# Mutational Analysis of a Minibinder Against a Cronobacter Tail Fiber Assembly Protein

The target was a tail fiber assembly protein from *Cronobacter*.

Target sequence: MKMYFSQATQGFYAEGVSTLPEDAHEIDIAEWQSLVAGQAEGKRIDFTTLPPCLKEREITRDDEIMLAEQKRSLLIDNANTVMNNSQWPGKAALGRLKDTERVSYVMWLNYLDALHAVDISKASDIIWPEKPEV

Starting binder sequence: SRSEEIKALLREVAEKFERIHEAKEQGGSEEAEEEIRRLKFEIEELLRRLRRLSDEMDEEQMIIFEAQASHQRNVEEQ

Computed backbone of the complex, before any changes:
């Protein structure tokens, strides 16, 4: 019985246990065990080589983009929380917004617009909009 | 630990591969064929469990990377 790996699925398969992907390549059982054990110790398996190899984890460009997306989402959620906790949207709708509250609300709405305009593809080079004073 | 669980599962898969090999060496008795089918089902379950544990560890490593990146930016801003 043979073990196989797939670059497309980044997975391992056993002969006669499951349907092999079209791009399946045979791998020694000892090599499969070494890769999975290394992953369990915190390394990652690089499936771009034939056979795969272990690499140390590092922040890639794709990871940086994902982190930037998460940061933008967090900042947007925080801004909405501030405005909602201050009841500004409801006050504005009912004409109950004081002049000082209107100034603050406009500043936070402009901050939201700036967040939505951020170019995520800049990743770690992004210049984040300044958060308004609370 | 998750790492020890993964290592144990790797040993179980290897042992079941050997048992399948041994059952095939014995030839085509009904008992041997039934054992081979059972072992294949068990191997499939073990491989599925290994994949699940691997995916969970990858998710945890992304959280660690996020924390490291945030810390580095805070240091650079000082």
């Amino acid at each position: 019985m043979k073990m196989y790996f797939s670059q497309a699925t980044q997975g391992f398969y056993a002969e006669g246990v499951s349907t092999l992907p079209e791009d399946a390549h045979e791998i020694d059982i000892a090599e499969w065990q070494s890769l999975v054990a290394g992953q369990a110790e915190g390394k990652r398996i690089d499936f771009t080589t034939l056979p795969p190899c272990l690499k140390e984890r590092e922040i890639t460009r794709d990871d940086e983009i994902m982190l930037a997306e998460q940061k933008r989402s967090l900042l947007i959620d925080n801004a909405n929380t501030v405005m909602n906790n201050s009841q500004w949207p409801g006050k504005a709708a009912l004409g109950r917004l004081k002049d000082t509250e209107r100034v603050s609300y406009v500043m936070w709405l402009n901050y939201l617009d700036a967040l939505h305009a951020v170019d995520i593809s800049k990743a770690s080079d992004i210049i984040w909009p300044e958060k308004p004073e609370v | 630990s998750r790492s020890e669980e993964i290592k144990a599962l790797l040993r179980e898969v290897a042992e079941k591969f050997e048992r399948i090999h041994e059952a095939k060496e014995q030839g085509g008795s009904e008992e041997a064929e039934e054992e081979i089918r059972r072992l294949k089902f068990e191997i499939e379950e073990l491989l599925r469990r290994l994949r699940r544990l691997s995916d969970e560890m990858d998710e945890e490593q992304m959280i660690i990377f996020e924390a490291q990146a945030s810390h580095q930016r805070n240091v650079e801003e000082q």

All structures and binding changes were computed predictions, not measurements.

## The hydrophobic patch around target Met1 and Trp32

Design 1 introduced Phe17His + Leu47Phe into the binder. Phe17 had rested against target Met1, Met3, Ala14 and Ile29, and Leu47 against target Trp32. The modelled interaction weakened. In a shifted pose, Phe47 also reached target Met3 and Ala14, but His17 retained only Met1, suggesting that a polar ring suited this nonpolar patch poorly.

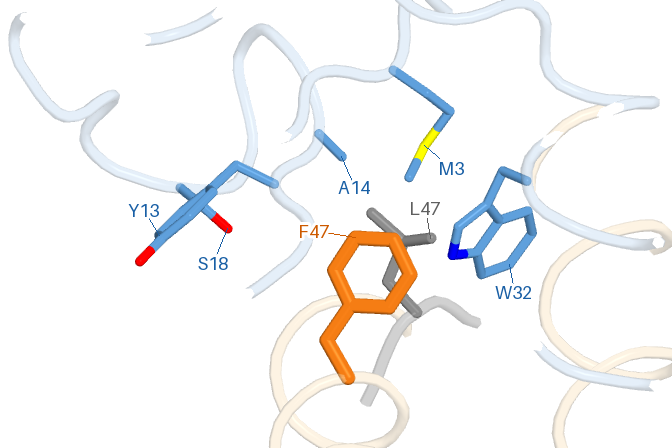
Leu47Phe is shown with the old side chain in gray, the new one in orange, and target residues including Met3, Ala14 and Trp32 in blue. Here and below, any dashes link polar atoms that lie close in one sampled model; the discussion ignores those that don't recur across predictions.

Design 2, again made from the start, was Ile43Met + Ser54Asn + Gln61Glu. Ile43 had contacted target Val17, Ser54 had hydrogen-bonded to target Gln39, and Gln61 had met target Arg57. Predicted binding became much weaker. The binder could not be placed reliably, leaving the cause unresolved.

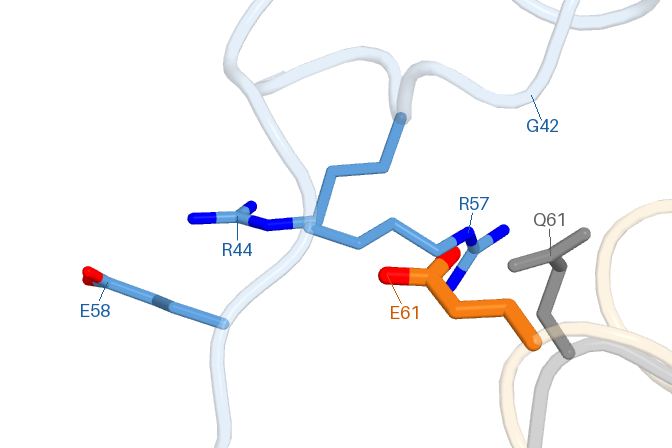
Gln61Glu is overlaid on the earlier pose near target Gly42, Arg44 and Arg57.

Design 3, Phe17Ile + Ile20Phe, exchanged two binder residues that both touched target Met1. The computed interaction was weaker, and the pose uncertain. Since composition was unchanged, the placement of hydrophobic bulk probably mattered.

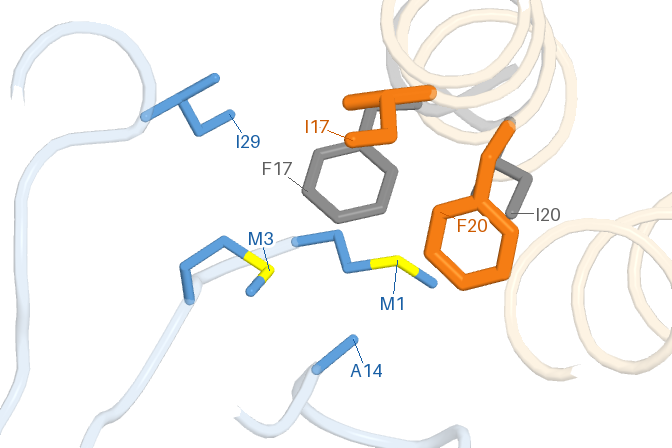
Phe17Ile + Ile20Phe is superimposed on the earlier pose beside target Met1, Met3 and Ile29.

In design 4, Phe17Tyr + Lys40Ser altered the same phenylalanine and a lysine lying against target Met1 and Val17. Modelled binding weakened sharply, with no dependable pose. Burying a hydroxyl or shortening the lysine could each have been costly.

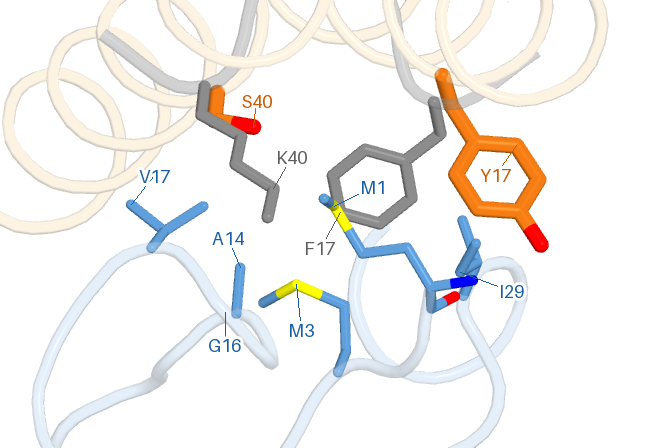
Phe17Tyr + Lys40Ser is laid onto the earlier pose near target Met1, Met3 and Val17.

Design 5 combined Val13Ile + Phe17Leu, at positions facing target Trp32 and the Met1 patch, respectively. The predicted interaction was far weaker. Both mutations preserved hydrophobicity, and no trustworthy structure emerged to explain the loss.

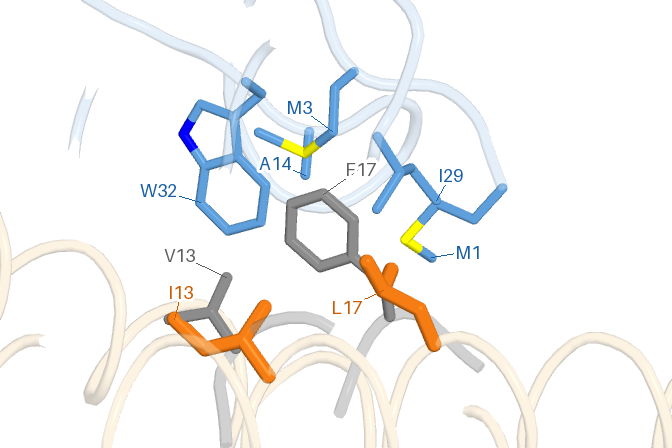
Val13Ile + Phe17Leu appears with target Met1, Met3, Ile29 and Trp32.

Design 6 was Ser3Ala + Leu10Gln. Ser3 had touched target Ala40, while Leu10 had nestled among target Trp32, Gln33, Val36 and Ala37, its backbone hydrogen-bonded to Gln33. The modelled interaction weakened, so the start remained the running best. The pose was unresolved, but a polar amide plausibly fitted the leucine's largely nonpolar site poorly.

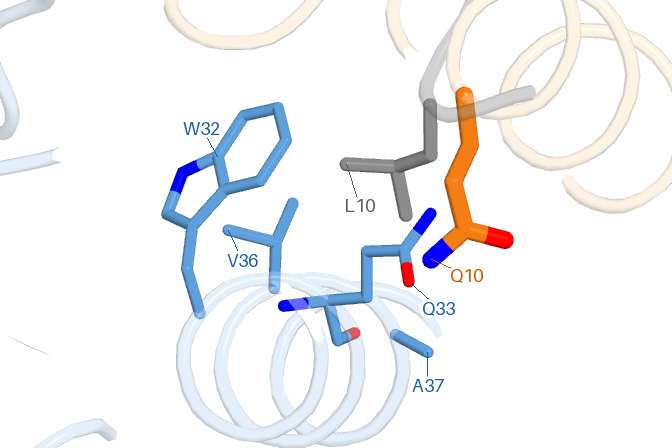
Leu10Gln is overlaid on the earlier pose among target Trp32, Gln33, Val36 and Ala37.

## The binder's C-terminal region and the central contacts

Design 7, Ala67Lys + Arg73Tyr, changed the binder's second helix, where Ala67 had no consistent partner and Arg73 only grazed target Ser124. The modelled interaction grew stronger, and this became the running best. Neither new residue made a stable contact. Binder Lys7 gained packing against target Ala37, but the contacts offered no clear explanation.

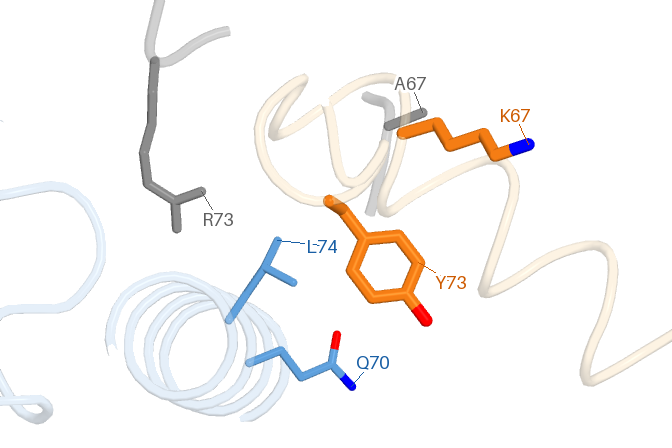
Ala67Lys + Arg73Tyr is shown near target Gln70 and Leu74, with the old binder laid onto the new pose.

Design 8 added Lys7Arg + Phe17Lys + Glu77Pro to that background. Lys7 had formed a salt bridge with target Glu41, Phe17 had occupied the hydrophobic patch, and Glu77 had lacked a steady partner. Predicted binding was much weaker, and placement unreliable. A charge in the patch was a likely liability, although proline could also have frayed the helix end.

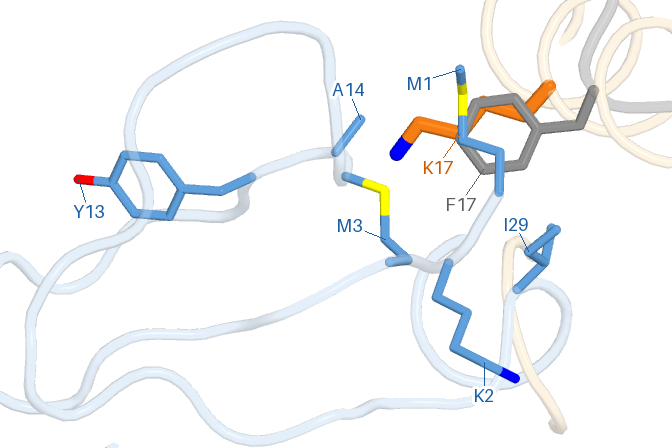
Phe17Lys is superimposed on the earlier pose near target Met1, Met3, Ala14 and Ile29.

In design 9, Lys40Ile + Glu66Gly replaced a lysine touching target Met1 and a glutamate skimming target Met66 and Leu67. Computed binding was essentially unchanged, and neither mutation was kept. Ile40 still met Met1, suggesting that this contact needed no charge. The pose shifted, bringing binder Glu76 to target Ser18 while separating, among others, binder Ile43 from target Val17.

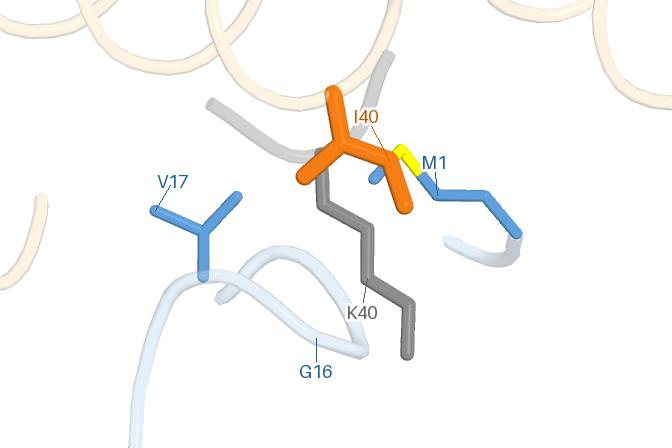
Lys40Ile appears beside target Met1, Gly16 and Val17.

Design 10, Leu10Trp + Gln72Trp, enlarged the leucine seated by target Trp32 and Val36, along with a glutamine lacking regular contacts. A large weakening of the modelled interaction followed. No pose was convincing, but the indole at position 10 may have been too bulky to lie against the target helix.

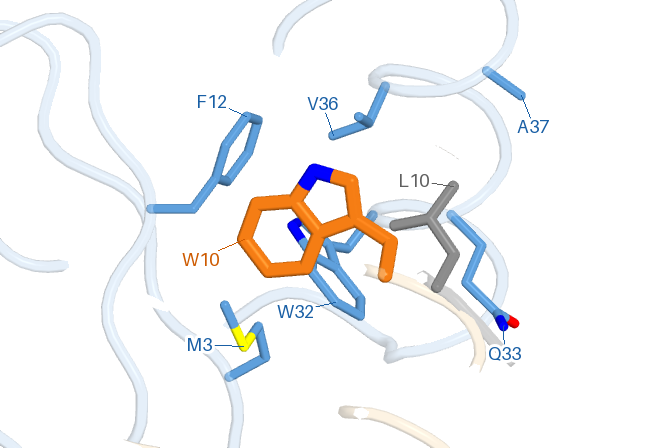
Leu10Trp is laid onto the earlier pose near target Trp32, Gln33 and Val36.

Design 11 carried Phe17Leu + Glu44Thr + Glu77Tyr. Phe17 had covered the target's Met1 patch, Glu44 had met target Val17, and Glu77 had no lasting contact. The predicted interaction weakened greatly. Without a reliable structure, the loss could not be assigned to any one mutation.

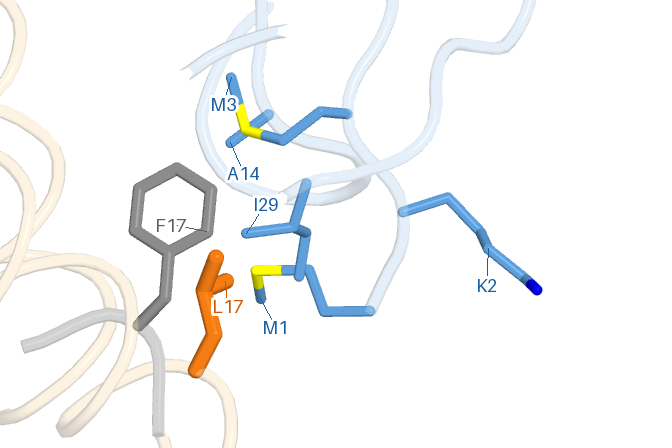
Phe17Leu is shown with target Met1, Met3, Ala14 and Ile29.

## The target helices bearing Gln39 and Leu67

Design 12 was Met57Trp + Tyr73Gln; Met57 had leaned on target Ala40, whereas Tyr73 had no steady partner. Modelled binding stayed about level, and design 7 remained the running best. Trp57 hydrogen-bonded to the target backbone at Gln39 and Ala40, and Gln73 brushed target Leu67 and Lys71. Loss of the bond between binder Leu10 and target Gln33 may have offset these gains.

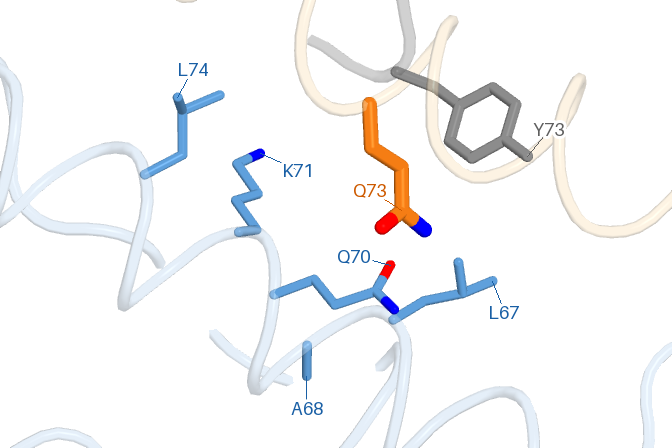
Tyr73Gln appears near target Leu67, Lys71 and Leu74.

Design 13, Glu66Leu + Gln72Leu, replaced the glutamate at the edge of target Met66 and Leu67 and the unengaged glutamine. The computed interaction became weaker. Leu66 settled against target Asp63, perhaps an unfavorable pairing of hydrocarbon and carboxylate.

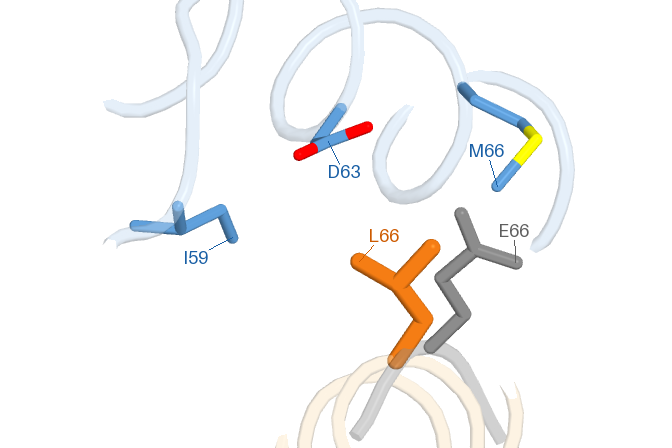
Glu66Leu is shown near target Ile59, Asp63 and Met66, with the old binder laid onto the new pose.

In design 14, Ser54Gln + Ser70Gln lengthened two serines, the first lightly touching target Val36 and Gln39 and the second without a regular partner. Predicted binding hardly moved, and the pair was not retained. Gln54 packed against both residues and hydrogen-bonded to Gln39, while binder Gln70 grazed target Leu74. The cost of ordering longer side chains may have cancelled any benefit.

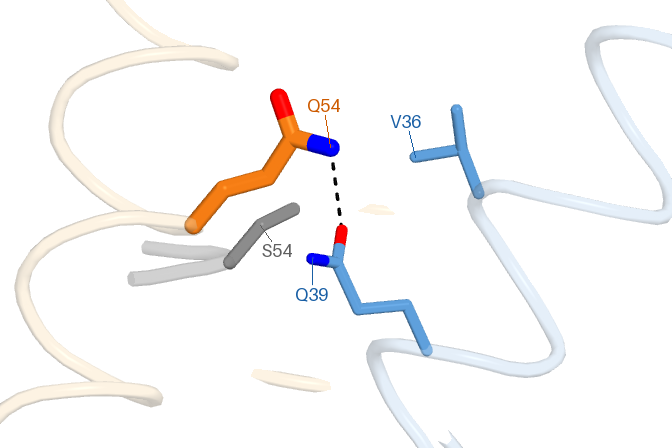
Ser54Gln appears beside target Val36 and Gln39.

## The target's N-terminus and the adjoining surface

Design 15 introduced Ile20Val + His21Glu. Ile20 had contacted target Met1, and His21 had made no persistent contact. The modelled interaction strengthened, giving a new running best. Val20 preserved the packing, and Glu21 hydrogen-bonded to the Met1 backbone. A carboxylate plausibly suited the target's amino terminus, although neither mutation was tested alone.

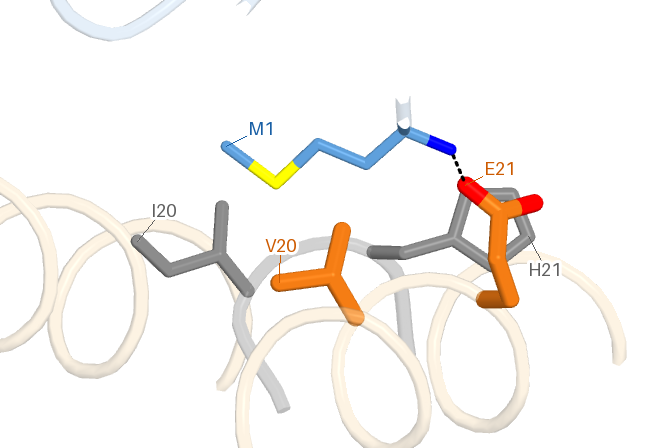
Ile20Val + His21Glu is shown with target Met1.

Design 16 added Ser3Val + Phe17Leu + Glu44Arg. Ser3 had skimmed target Ala40 and Glu41, Phe17 had touched target Met1, Lys2, Met3, Ala14 and Ile29, and Glu44 had met target Val17. Predicted binding grew stronger, and all three mutations entered the running best. Val3 and Arg44 kept the same partners, Leu17 retained Met1, Met3 and Ile29, and binder Ser70 gained a hydrogen bond to target Gln70. Because Phe17Leu had accompanied large losses in designs 5 and 11, the surrounding mutations probably determined whether it was accommodated.

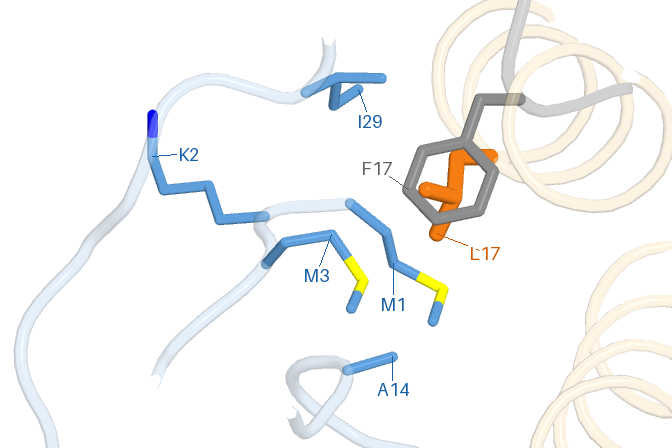
Phe17Leu appears among target Met1, Lys2, Met3, Ala14 and Ile29.

Design 17 was Leu10Thr + Leu47Ile + Asn74Phe. Both leucines had pressed against target Trp32, and Asn74 against target Leu74. The modelled interaction weakened. Phe74 additionally reached target Gln70 and Lys71, but Thr10 lost target Ala37 and the Gln33 hydrogen bond, and Ile47 left Trp32, merely brushing target Ala14. The β-branched replacements may have fitted this surface less well than leucine.

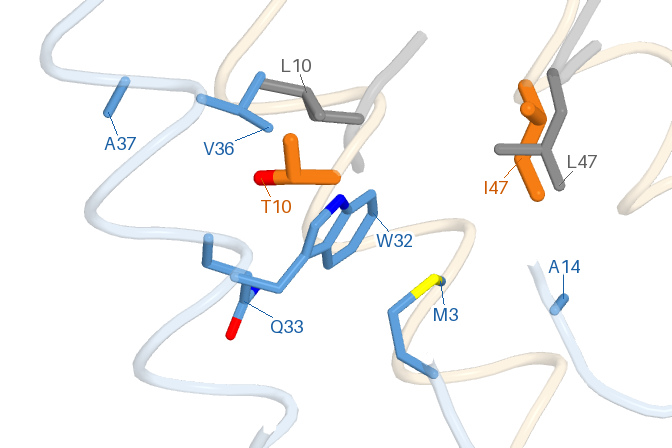
Leu10Thr + Leu47Ile is shown with target Ala14, Trp32, Gln33 and Val36.

## The interface as a whole

Design 16 was the overall best, with a confidently predicted interface and a far stronger modelled interaction than the start. It carried Ser3Val + Phe17Leu + Ile20Val + His21Glu + Glu44Arg + Ala67Lys + Arg73Tyr.

Final binder sequence: SRVEEIKALLREVAEKLERVEEAKEQGGSEEAEEEIRRLKFEIRELLRRLRRLSDEMDEEQMIIFEKQASHQYNVEEQ

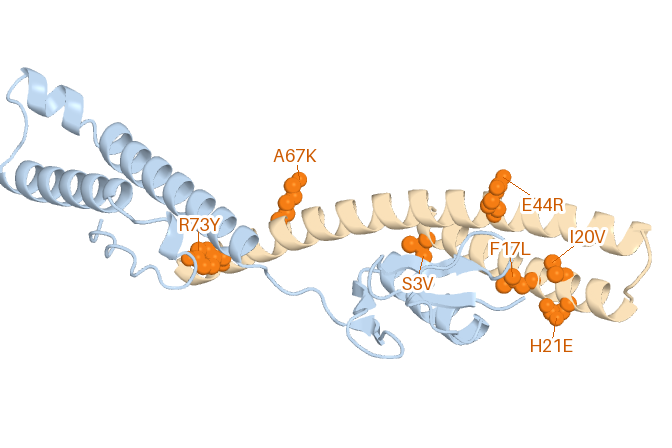
The final complex is shown with the target in pale blue, the binder in pale orange, and side chains differing from the start as orange spheres.

The predictions favored a closely fitted hydrophobic center, with binder Leu10, Val13, Leu47 and Leu50 around target Trp32. The target's Met1 patch took phenylalanine or, in a suitable background, leucine at binder position 17, flanked by aliphatic residues at 20 and 43 and a glutamate at 21 reaching the Met1 backbone. Binder position 44 accepted either charge.

Farther out, the best model paired binder Lys7, Asp58 and Glu77 in salt bridges with target Glu41, Arg57 and Lys71, respectively. Binder Tyr73, initially unengaged, lay against Lys71 and hydrogen-bonded to target Trp128. Extra contacts at binder positions 54 and 57 brought no evident predicted gain.

Although mutations were always tested in combination, the predictions argued against polar or very bulky residues at binder position 10, polar or charged residues at 17, and, more tentatively, a hydrophobic residue facing target Asp63.